# Design review: a nanobody against Acetobacteraceae peroxiredoxin

Target peroxiredoxin: MEKHLFLSLSDDSWQRAHYAFVVAAGALSIGRSVTLFAGGQSVKALAKDWSGLSGYIPDAELALKKVAGFKELRDAVIDLGGELMACQAGVAMTDLLPEMLEREVSIRGVVTFLEKSQNHQIFSL

Starting nanobody, numbered sequentially along the chain: DVQLVESGGGLVQPGGSLRLSCAASGRTFSLIVMGWFRQAPGKEREFIGAIGWKRGSTYYALSEKGRFTISRDNSKNTLYLQMNSLRPEDTAVYYCAATVRAGLGIAERYDYWGQGTLVTVSS

Predicted starting complex, target first:
């Protein structure tokens, strides 16, 4: 019954990243493995400080509306064993240092993601 | 290669409180989630809740209405279940479990189990 979910992000949209974490956390909670690959500017969604994302909404504002925060959802993905990959080219493009990423994030090339996702659909958000 | 040992079970009156402990030892670095289940006589094991090993996120069964709280020691080797406002229907054997796989409330996904500790709620 377990089906591995492969997700891809490519732009700096806060909204798309937030929802990708909603989907990832949900999939993990029901027993699906998850790999998320952040390419291009979307690597910023995997940084410890994600405030540089376009359309950024502070978690405090989401809490007032009883909506799950960005950090809360990303922490859940990490806790539930989701795999988070940052594109090496995207990291270079954004001048992020490896220590600026969440500790659990691996820096990989797109070829690694494509190898892992063989025979699976990639859902691009 | 992970061992789990529950403690803290016993007899308690309705409305009372009890805290269960689960000590984890062995190769705990690969764990993803630790959780609590219970099994009343003649019933299937029921998921209570779980805590993530890396960041400490907590997850509770939808049926759970806030009487139980899961926490862990800062050392990450001991898991707690605080049970408040206990009722006779909470009488069960309580199990600590741990997994290296996804699936929070799916007992078959838990690789390591303790022996269980009996909680009896009786007036």
């Amino acid at each position: 019954m377990e089906k591995h979910l492969f997700l891809s992000l490519s732009d700096d949209s806060w909204q798309r990243a937030h929802y990708a974490f909603v989907v990832a956390a949900g999939a993990l909670s029901i027993g699906r493995s998850v790999t998320l690959f952040a390419g291009g500017q979307s690597v910023k969604a995997l940084a410890k400080d994600w405030s540089g994302l376009s359309g950024y909404i502070p978690d405090a504002e989401l809490a007032l509306k009883k909506v799950a925060g960005f950090k809360e959802l990303r922490d859940a993905v990490i806790d539930l064993g989701g795999e988070l990959m940052a594109c090496q080219a995207g990291v270079a493009m954004t001048d992020l240092l490896p220590e600026m990423l969440e500790r659990e994030v691996s820096i990989r090339g797109v070829v690694t993601f494509l190898e892992k996702s063989q025979n699976h659909q990639i859902f691009s958000l | 290669d992970v061992q789990l040992v529950e403690s803290g079970g016993g007899l308690v009156q309705p409305g009372g409180s009890l805290r269960l402990s689960c000590a984890a030892s062995g190769r705990t670095f690969s764990l993803i989630v630790m959780g609590w289940f219970r099994q009343a006589p003649g019933k299937e094991r029921e998921f209570i809740g779980a805590i993530g090993w890396k960041r400490g996120s907590t997850y509770y069964a939808l049926s759970e209405k806030g009487r139980f709280t899961i926490s862990r020691d800062n050392s990450k080797n001991t898991l707690y279940l605080q049970m408040n406002s206990l009722r006779p229907e909470d009488t069960a054997v309580y199990y600590c479990a741990a997994t290296v796989r996804a699936g929070l409330g799916i007992a078959e996904r838990y690789d390591y189990w303790g022996q269980g500790t009996l909680v009896t709620v009786s007036s």

All structures and the effects of all edits were inferred from computational predictions, not measured.

## G52F and R109Y

The G52F/R109Y variant showed greatly reduced predicted binding compared with the starting design, which remained the template (the best design so far, on which each variant was built). In CDR2, G52 had only grazed target D79. In CDR3, R109 had formed a salt bridge with target E2 and a hydrogen bond to the backbone of target G31. The variant could not be placed reliably, so crowding by phenylalanine and loss of the arginine's charge were both possible causes.

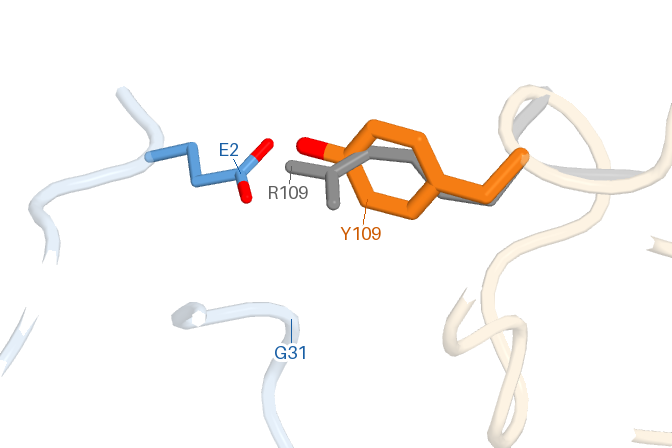
R109Y near target E2 and G31, with the variant laid onto the template's pose, the old side chain in gray, the new one in orange and target residues in blue. Only one of the repeated predictions is pictured each time, with dashes for its possible hydrogen bonds; only those that persist from model to model count as bonds in the text.

## V33Y and R55K

For the V33Y/R55K variant, modelled binding probably deteriorated, and neither edit was kept. V33 in CDR1 had sat at the edge of target D79 and L80, while R55 in CDR2 had formed salt bridges with target D75, E102 and E104. Tyrosine added bulk, and lysine kept the charge without arginine's broad hydrogen-bonding group. With no dependable model of the complex, their effects could not be separated.

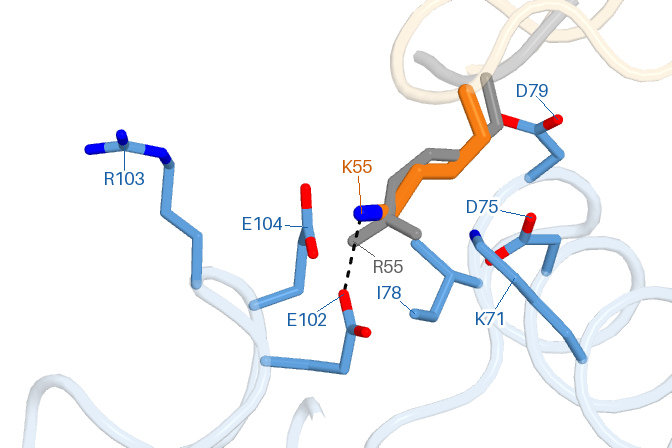
R55K among target K71, D75, I78, D79, E102, R103 and E104.

## V33L and A102P

With V33L and A102P, the binder likely ranked above the template in predicted binding, and both edits were carried forward. The longer L33 packed against target L80, which valine had hardly reached. In CDR3, P102 kept alanine's contact with target G31 and added target L28 and R32. Elsewhere, binder K54 gained contact with target I78, while binder L104 lost target L80. Fuller packing and a stiffer loop were plausible explanations, but this comparison could not apportion the gain.

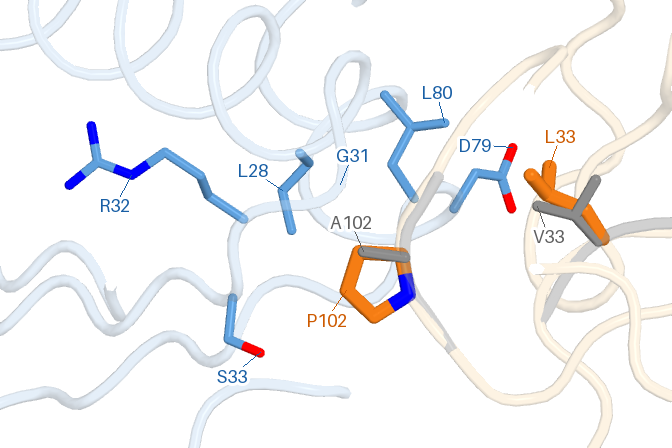
A102P and V33L with target L28, G31, R32, S33, D79 and L80.

## R55G

The R55G variant showed much weaker predicted binding and was dropped. Glycine kept the backbone hydrogen bond to target D79 but lost the salt bridges to target D75, E102 and E104, along with the packing against target D75, I78 and D79. Neighbouring binder K54 also lost its hold on target I78 and D79. This acidic patch appeared to need the arginine's charge and reach, despite the like charge of target K71 nearby.

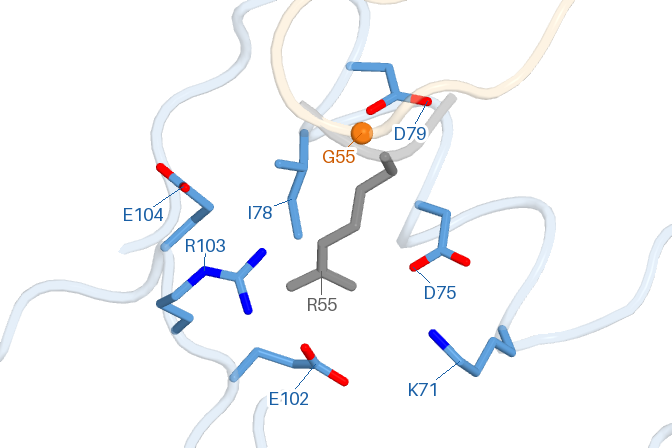
R55G beside target D75, I78, D79, E102 and E104.

## F29S

For the F29S variant, computed binding probably deteriorated sharply, so phenylalanine stayed. Binder F29, in CDR1, had made no consistent contact with the target, yet the serine variant had no reliable binding position. The contacts did not explain the loss. A phenylalanine here often packs into the nanobody's own core, so its removal may have unsettled the binding loops.

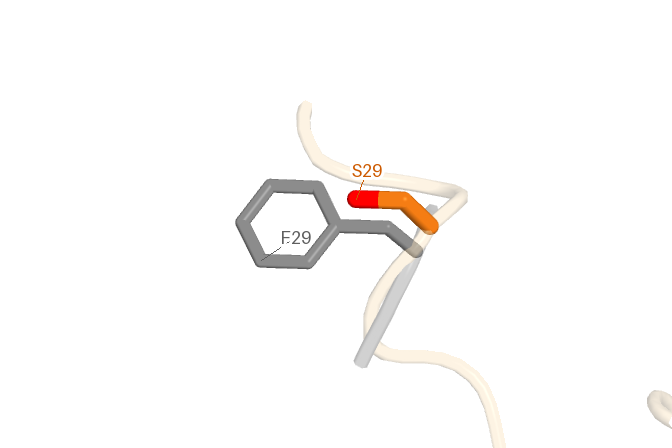
F29S, with the variant laid onto the template's pose and no target residue close enough to draw.

## K54H

With K54H, the binder likely fell below the template in predicted binding, and the edit was not kept. K54 had rested against target I78 and made a backbone hydrogen bond to target D79. Histidine only brushed target D79 and E104, and binder L104 lost its packing against target S29. A shorter, mostly neutral ring may have suited this acidic edge less well than a flexible, positive side chain.

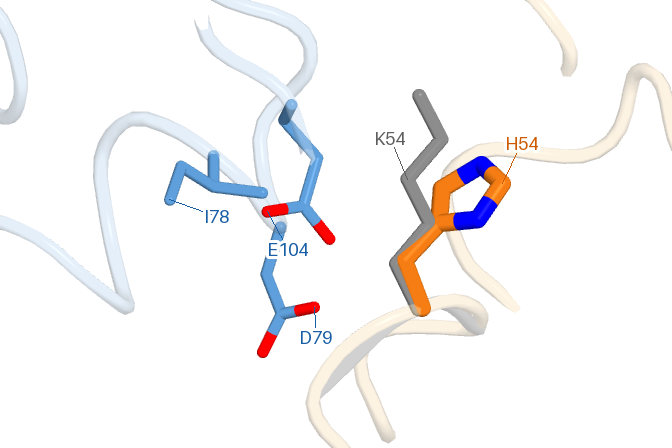
K54H beside target I78, D79 and E104.

## G52K and G56H

The G52K/G56H variant showed a large drop in predicted binding and was set aside. Both CDR2 glycines had lain by target D79, G52 in marginal contact and G56 making a backbone hydrogen bond. No trustworthy complex emerged for the variant. Although lysine offered a complementary charge, the loop may have lacked room for side chains or needed glycine's backbone freedom. Neither edit could be blamed alone.

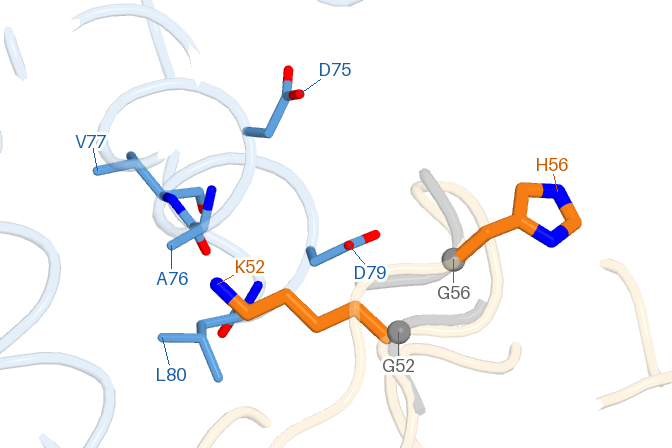
G52K and G56H near target D75, A76, V77, D79 and L80, with the variant laid onto the template's pose.

## K54L

For the K54L variant, modelled binding probably weakened, and lysine was retained. Leucine preserved both the packing against target I78 and the backbone hydrogen bond to target D79, so direct contacts did not account for the difference. Leucine and histidine both lacked lysine's full positive charge, which suggested that longer-range attraction to the acidic patch mattered here.

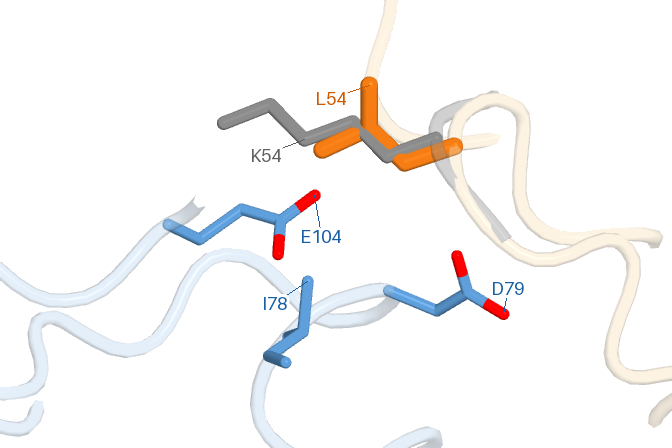
K54L beside target I78, D79 and E104.

## R55H and G103V

With R55H and G103V, the binder likely ranked far below the template in predicted binding, and both edits were discarded. R55 had supplied the salt bridges to the acidic patch, while binder G103 had hydrogen-bonded to target L28, backbone to backbone. The variant's placement was uncertain. Histidine could have weakened the charge pairing, and branched valine could have distorted the close approach of CDR3.

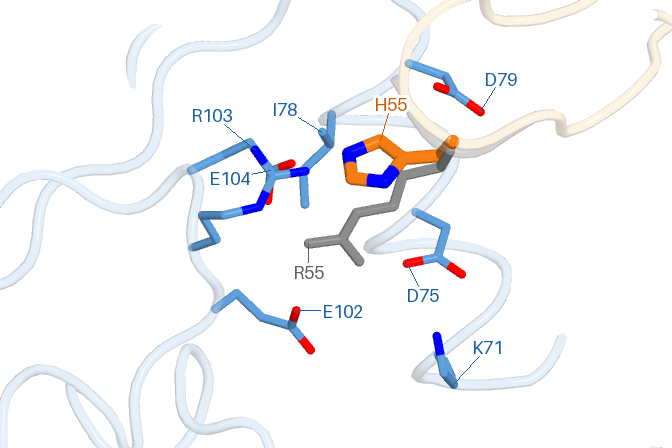
R55H near target D75, I78, D79, E102 and E104, with the variant laid onto the template's pose.

## R55H and S57R

The R55H/S57R variant showed reduced predicted binding, leaving the template unchanged. H55 still packed against target D75, I78 and D79 and hydrogen-bonded to D79, but made no salt bridges. R57 exchanged serine's hydrogen bonds to target D79 for packing against target E72 and D75 and a salt bridge to D75. Binder Y59 gained a hydrogen bond to target D79 as K54 lost its own. An arginine farther along CDR2 apparently could not replace one that also reached target E102 and E104.

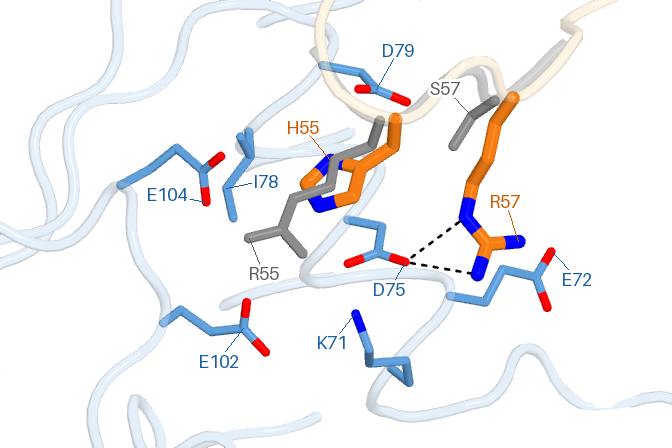
R55H and S57R with target K71, E72, D75, I78, D79, E102 and E104.

## I106F

For the I106F variant, computed binding probably declined, so isoleucine stayed. Either side chain at this CDR3 position packed against target I30, but with phenylalanine, binder R109 no longer lay against target G31. The larger ring found no new partner and may have disturbed the fit of the surrounding loop.

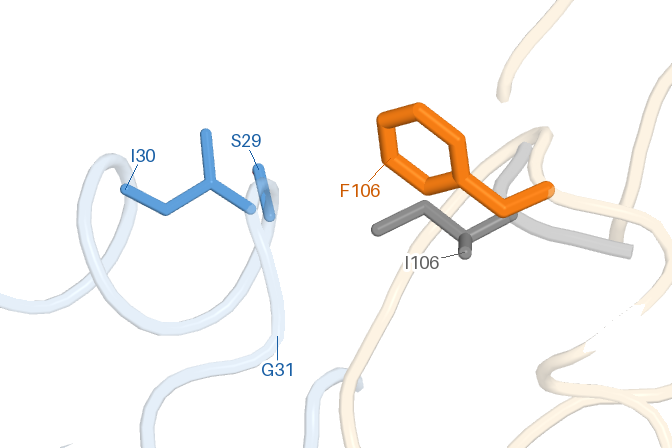
I106F beside target S29, I30 and G31.

## L104Q

With L104Q, the binder was predicted to rank below the template, and the edit was dropped. Leucine had packed against target S29 and shared a backbone hydrogen bond with it, whereas glutamine merely skimmed target G31. Binder I106 took over the S29 contacts, and binder P102 traded target L28 for G81. Binder I32 and K54 lost their packing against target G81 and I78, respectively. The rearrangement suggested that the nonpolar leucine had helped hold CDR3 in register.

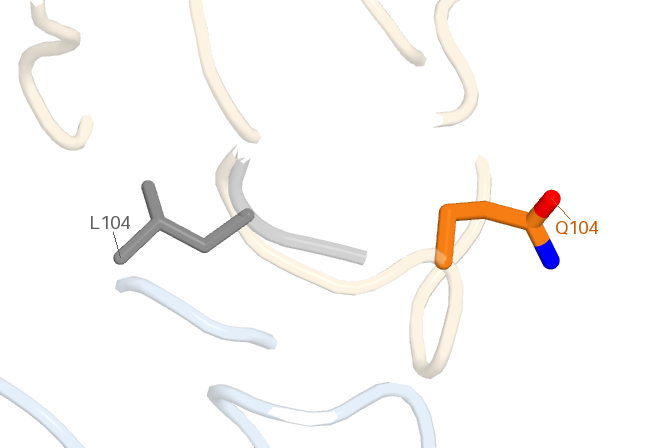
L104Q, with the old binder laid onto the new pose and no target residue close enough to draw.

## R55Y and L104Q

The R55Y/L104Q variant showed far poorer predicted binding and was not pursued. It replaced both the arginine paired with target D75, E102 and E104 and the leucine seated against target S29, and it yielded no convincing bound arrangement. L104Q alone had cost less, which implied further harm from placing an uncharged tyrosine at the acidic patch.

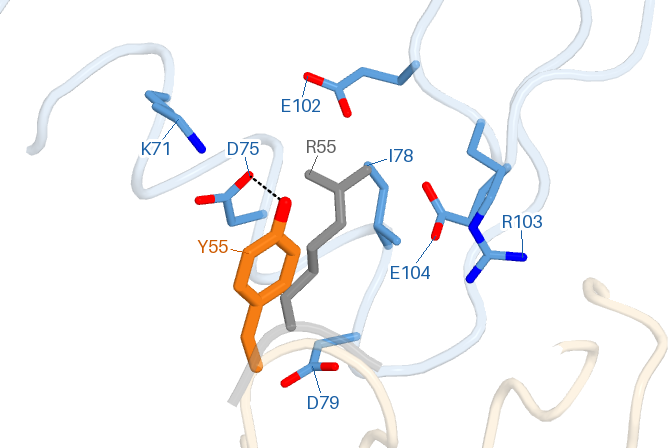
R55Y among target K71, D75, I78, D79, E102, R103 and E104.

## R109K and D111G

For the R109K/D111G variant, modelled binding probably improved, and both edits entered the template. K109 kept the salt bridge with target E2 but gave up arginine's hydrogen bond and packing at target G31. Binder position 111 had no persistent target contact before or after, so the contacts did not explain the gain. Removing the aspartate may have relaxed CDR3 or made the binder's net charge more suitable, but neither edit was tested alone.

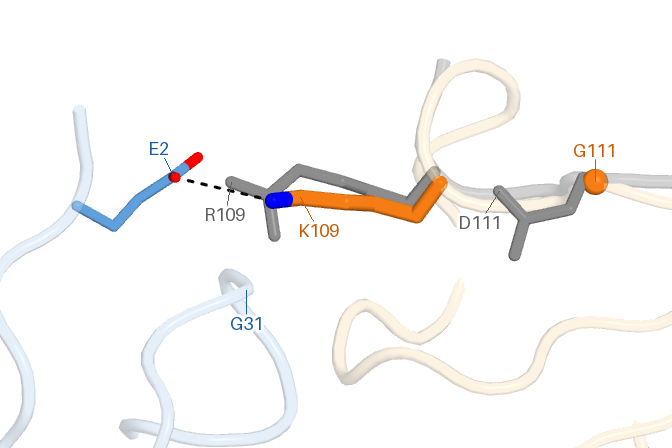
R109K and D111G with target E2 and G31.

## L33Y

With L33Y, the binder likely dropped far below the template in predicted binding, and leucine was kept. Tyrosine packed against target L80 as leucine had, so the contacts gave no clear cause. Its ring may have been too large, or its hydroxyl poorly accommodated beside a nonpolar partner. Either reading was consistent with the earlier loss for V33Y/R55K.

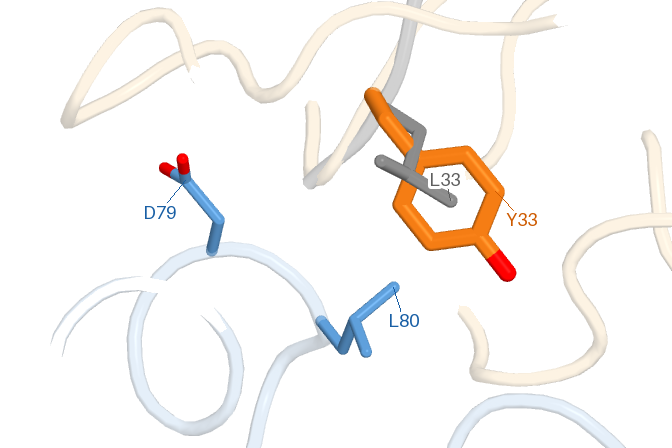
L33Y beside target D79 and L80.

## P102A

The P102A variant showed weaker predicted binding, so proline remained. Restoring the original alanine preserved packing against target L28 and G31 but lost target R32. This reversal isolated part of the earlier V33L/A102P pair and indicated that proline contributed in its own right, perhaps through its wider contact surface and its restraint on the backbone.

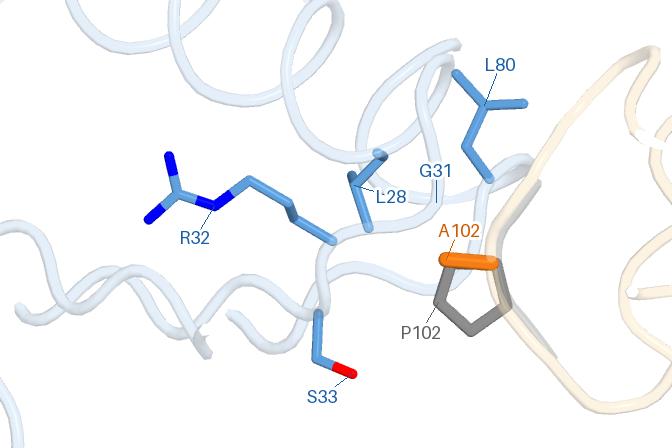
P102A with target L28, G31, R32, S33 and L80.

## W53L

For the W53L variant, computed binding probably strengthened, and the edit joined the template. Both residues at this CDR2 position made only glancing contact with target D79. The differences lay elsewhere: binder L104 regained packing against target L80, while binder I32 lost target G81 and S57 lost a hydrogen bond to target D79. The smaller side chain may have let the loops settle more favorably, although this mixed exchange did not clearly explain the gain.

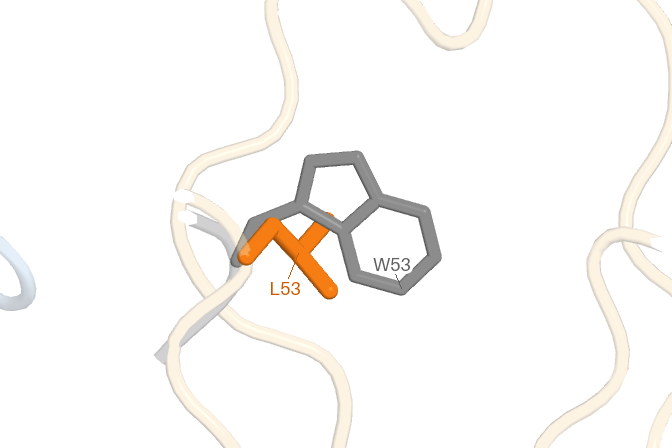
W53L, with no target residue close enough to draw.

## P102D

With P102D, the binder was predicted to rank far below the template, and proline again stayed. Aspartate kept contact with target L28 and hydrogen-bonded to target S33, but lost target G31 and R32 and brought a negative charge close to target E2. Binder G103 lost its backbone hydrogen bond to target L28, and binder I32 left target L80. Around target D79, binder G56 and S57 gained hydrogen bonds while Y59 lost its own. Charge repulsion and a less well-seated CDR3 plausibly outweighed the new polar contacts.

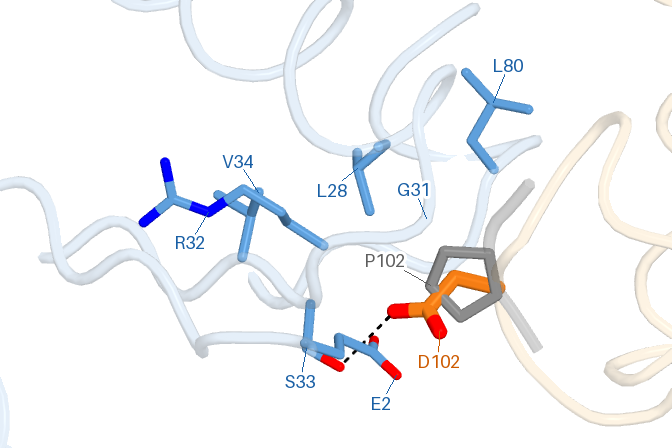
P102D with target E2, L28, G31, R32, S33, V34 and L80.

## V33L, W53L, A102P, R109K and D111G together

The best design was the template as it stood after W53L. It carried these five edits, ranked far above the starting nanobody in predicted binding, and had a confidently modelled interface.

Final sequence: DVQLVESGGGLVQPGGSLRLSCAASGRTFSLILMGWFRQAPGKEREFIGAIGLKRGSTYYALSEKGRFTISRDNSKNTLYLQMNSLRPEDTAVYYCAATVRPGLGIAEKYGYWGQGTLVTVSS

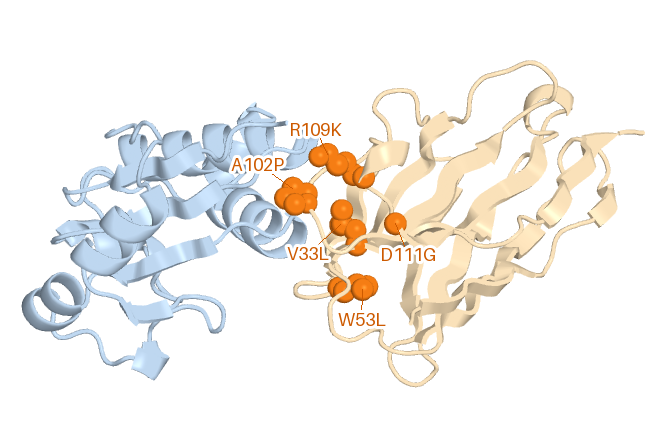
The whole final complex, with the target in pale blue, the binder in pale orange and the side chains that differ from the start as orange spheres.

## What the predictions favored

On one side of the site, the predictions favored a positively charged CDR2 against the target's acidic patch. Binder R55 was central, pairing with target D75, E102 and E104, and every variant that replaced it ranked lower, although only R55G changed it alone. Lysine was preferred at binder position 54. Binder K54, R55, S57 and Y59 all hydrogen-bonded to target D79. Next to these, target L80 was covered by medium-sized aliphatic side chains from binder I32, L33 and L104.

On the other side, they favored a CDR3 lying closely along target L28 to R32. This meant proline at binder position 102, backbone hydrogen bonds from G103 and L104, and isoleucine at 106 against target I30. A positive residue at binder position 109 paired with target E2. At the margins, leucine was preferred to tryptophan at binder position 53, while K109 and G111 were supported only as a pair.

The predictions argued against tyrosine at binder position 33, phenylalanine at 106, glutamine at 104 and an acid at 102. They also argued for keeping binder F29, despite its lack of lasting target contact. The binder glycines at 52, 56 and 103 seemed best left alone, with the caveat that each had been replaced only alongside another edit.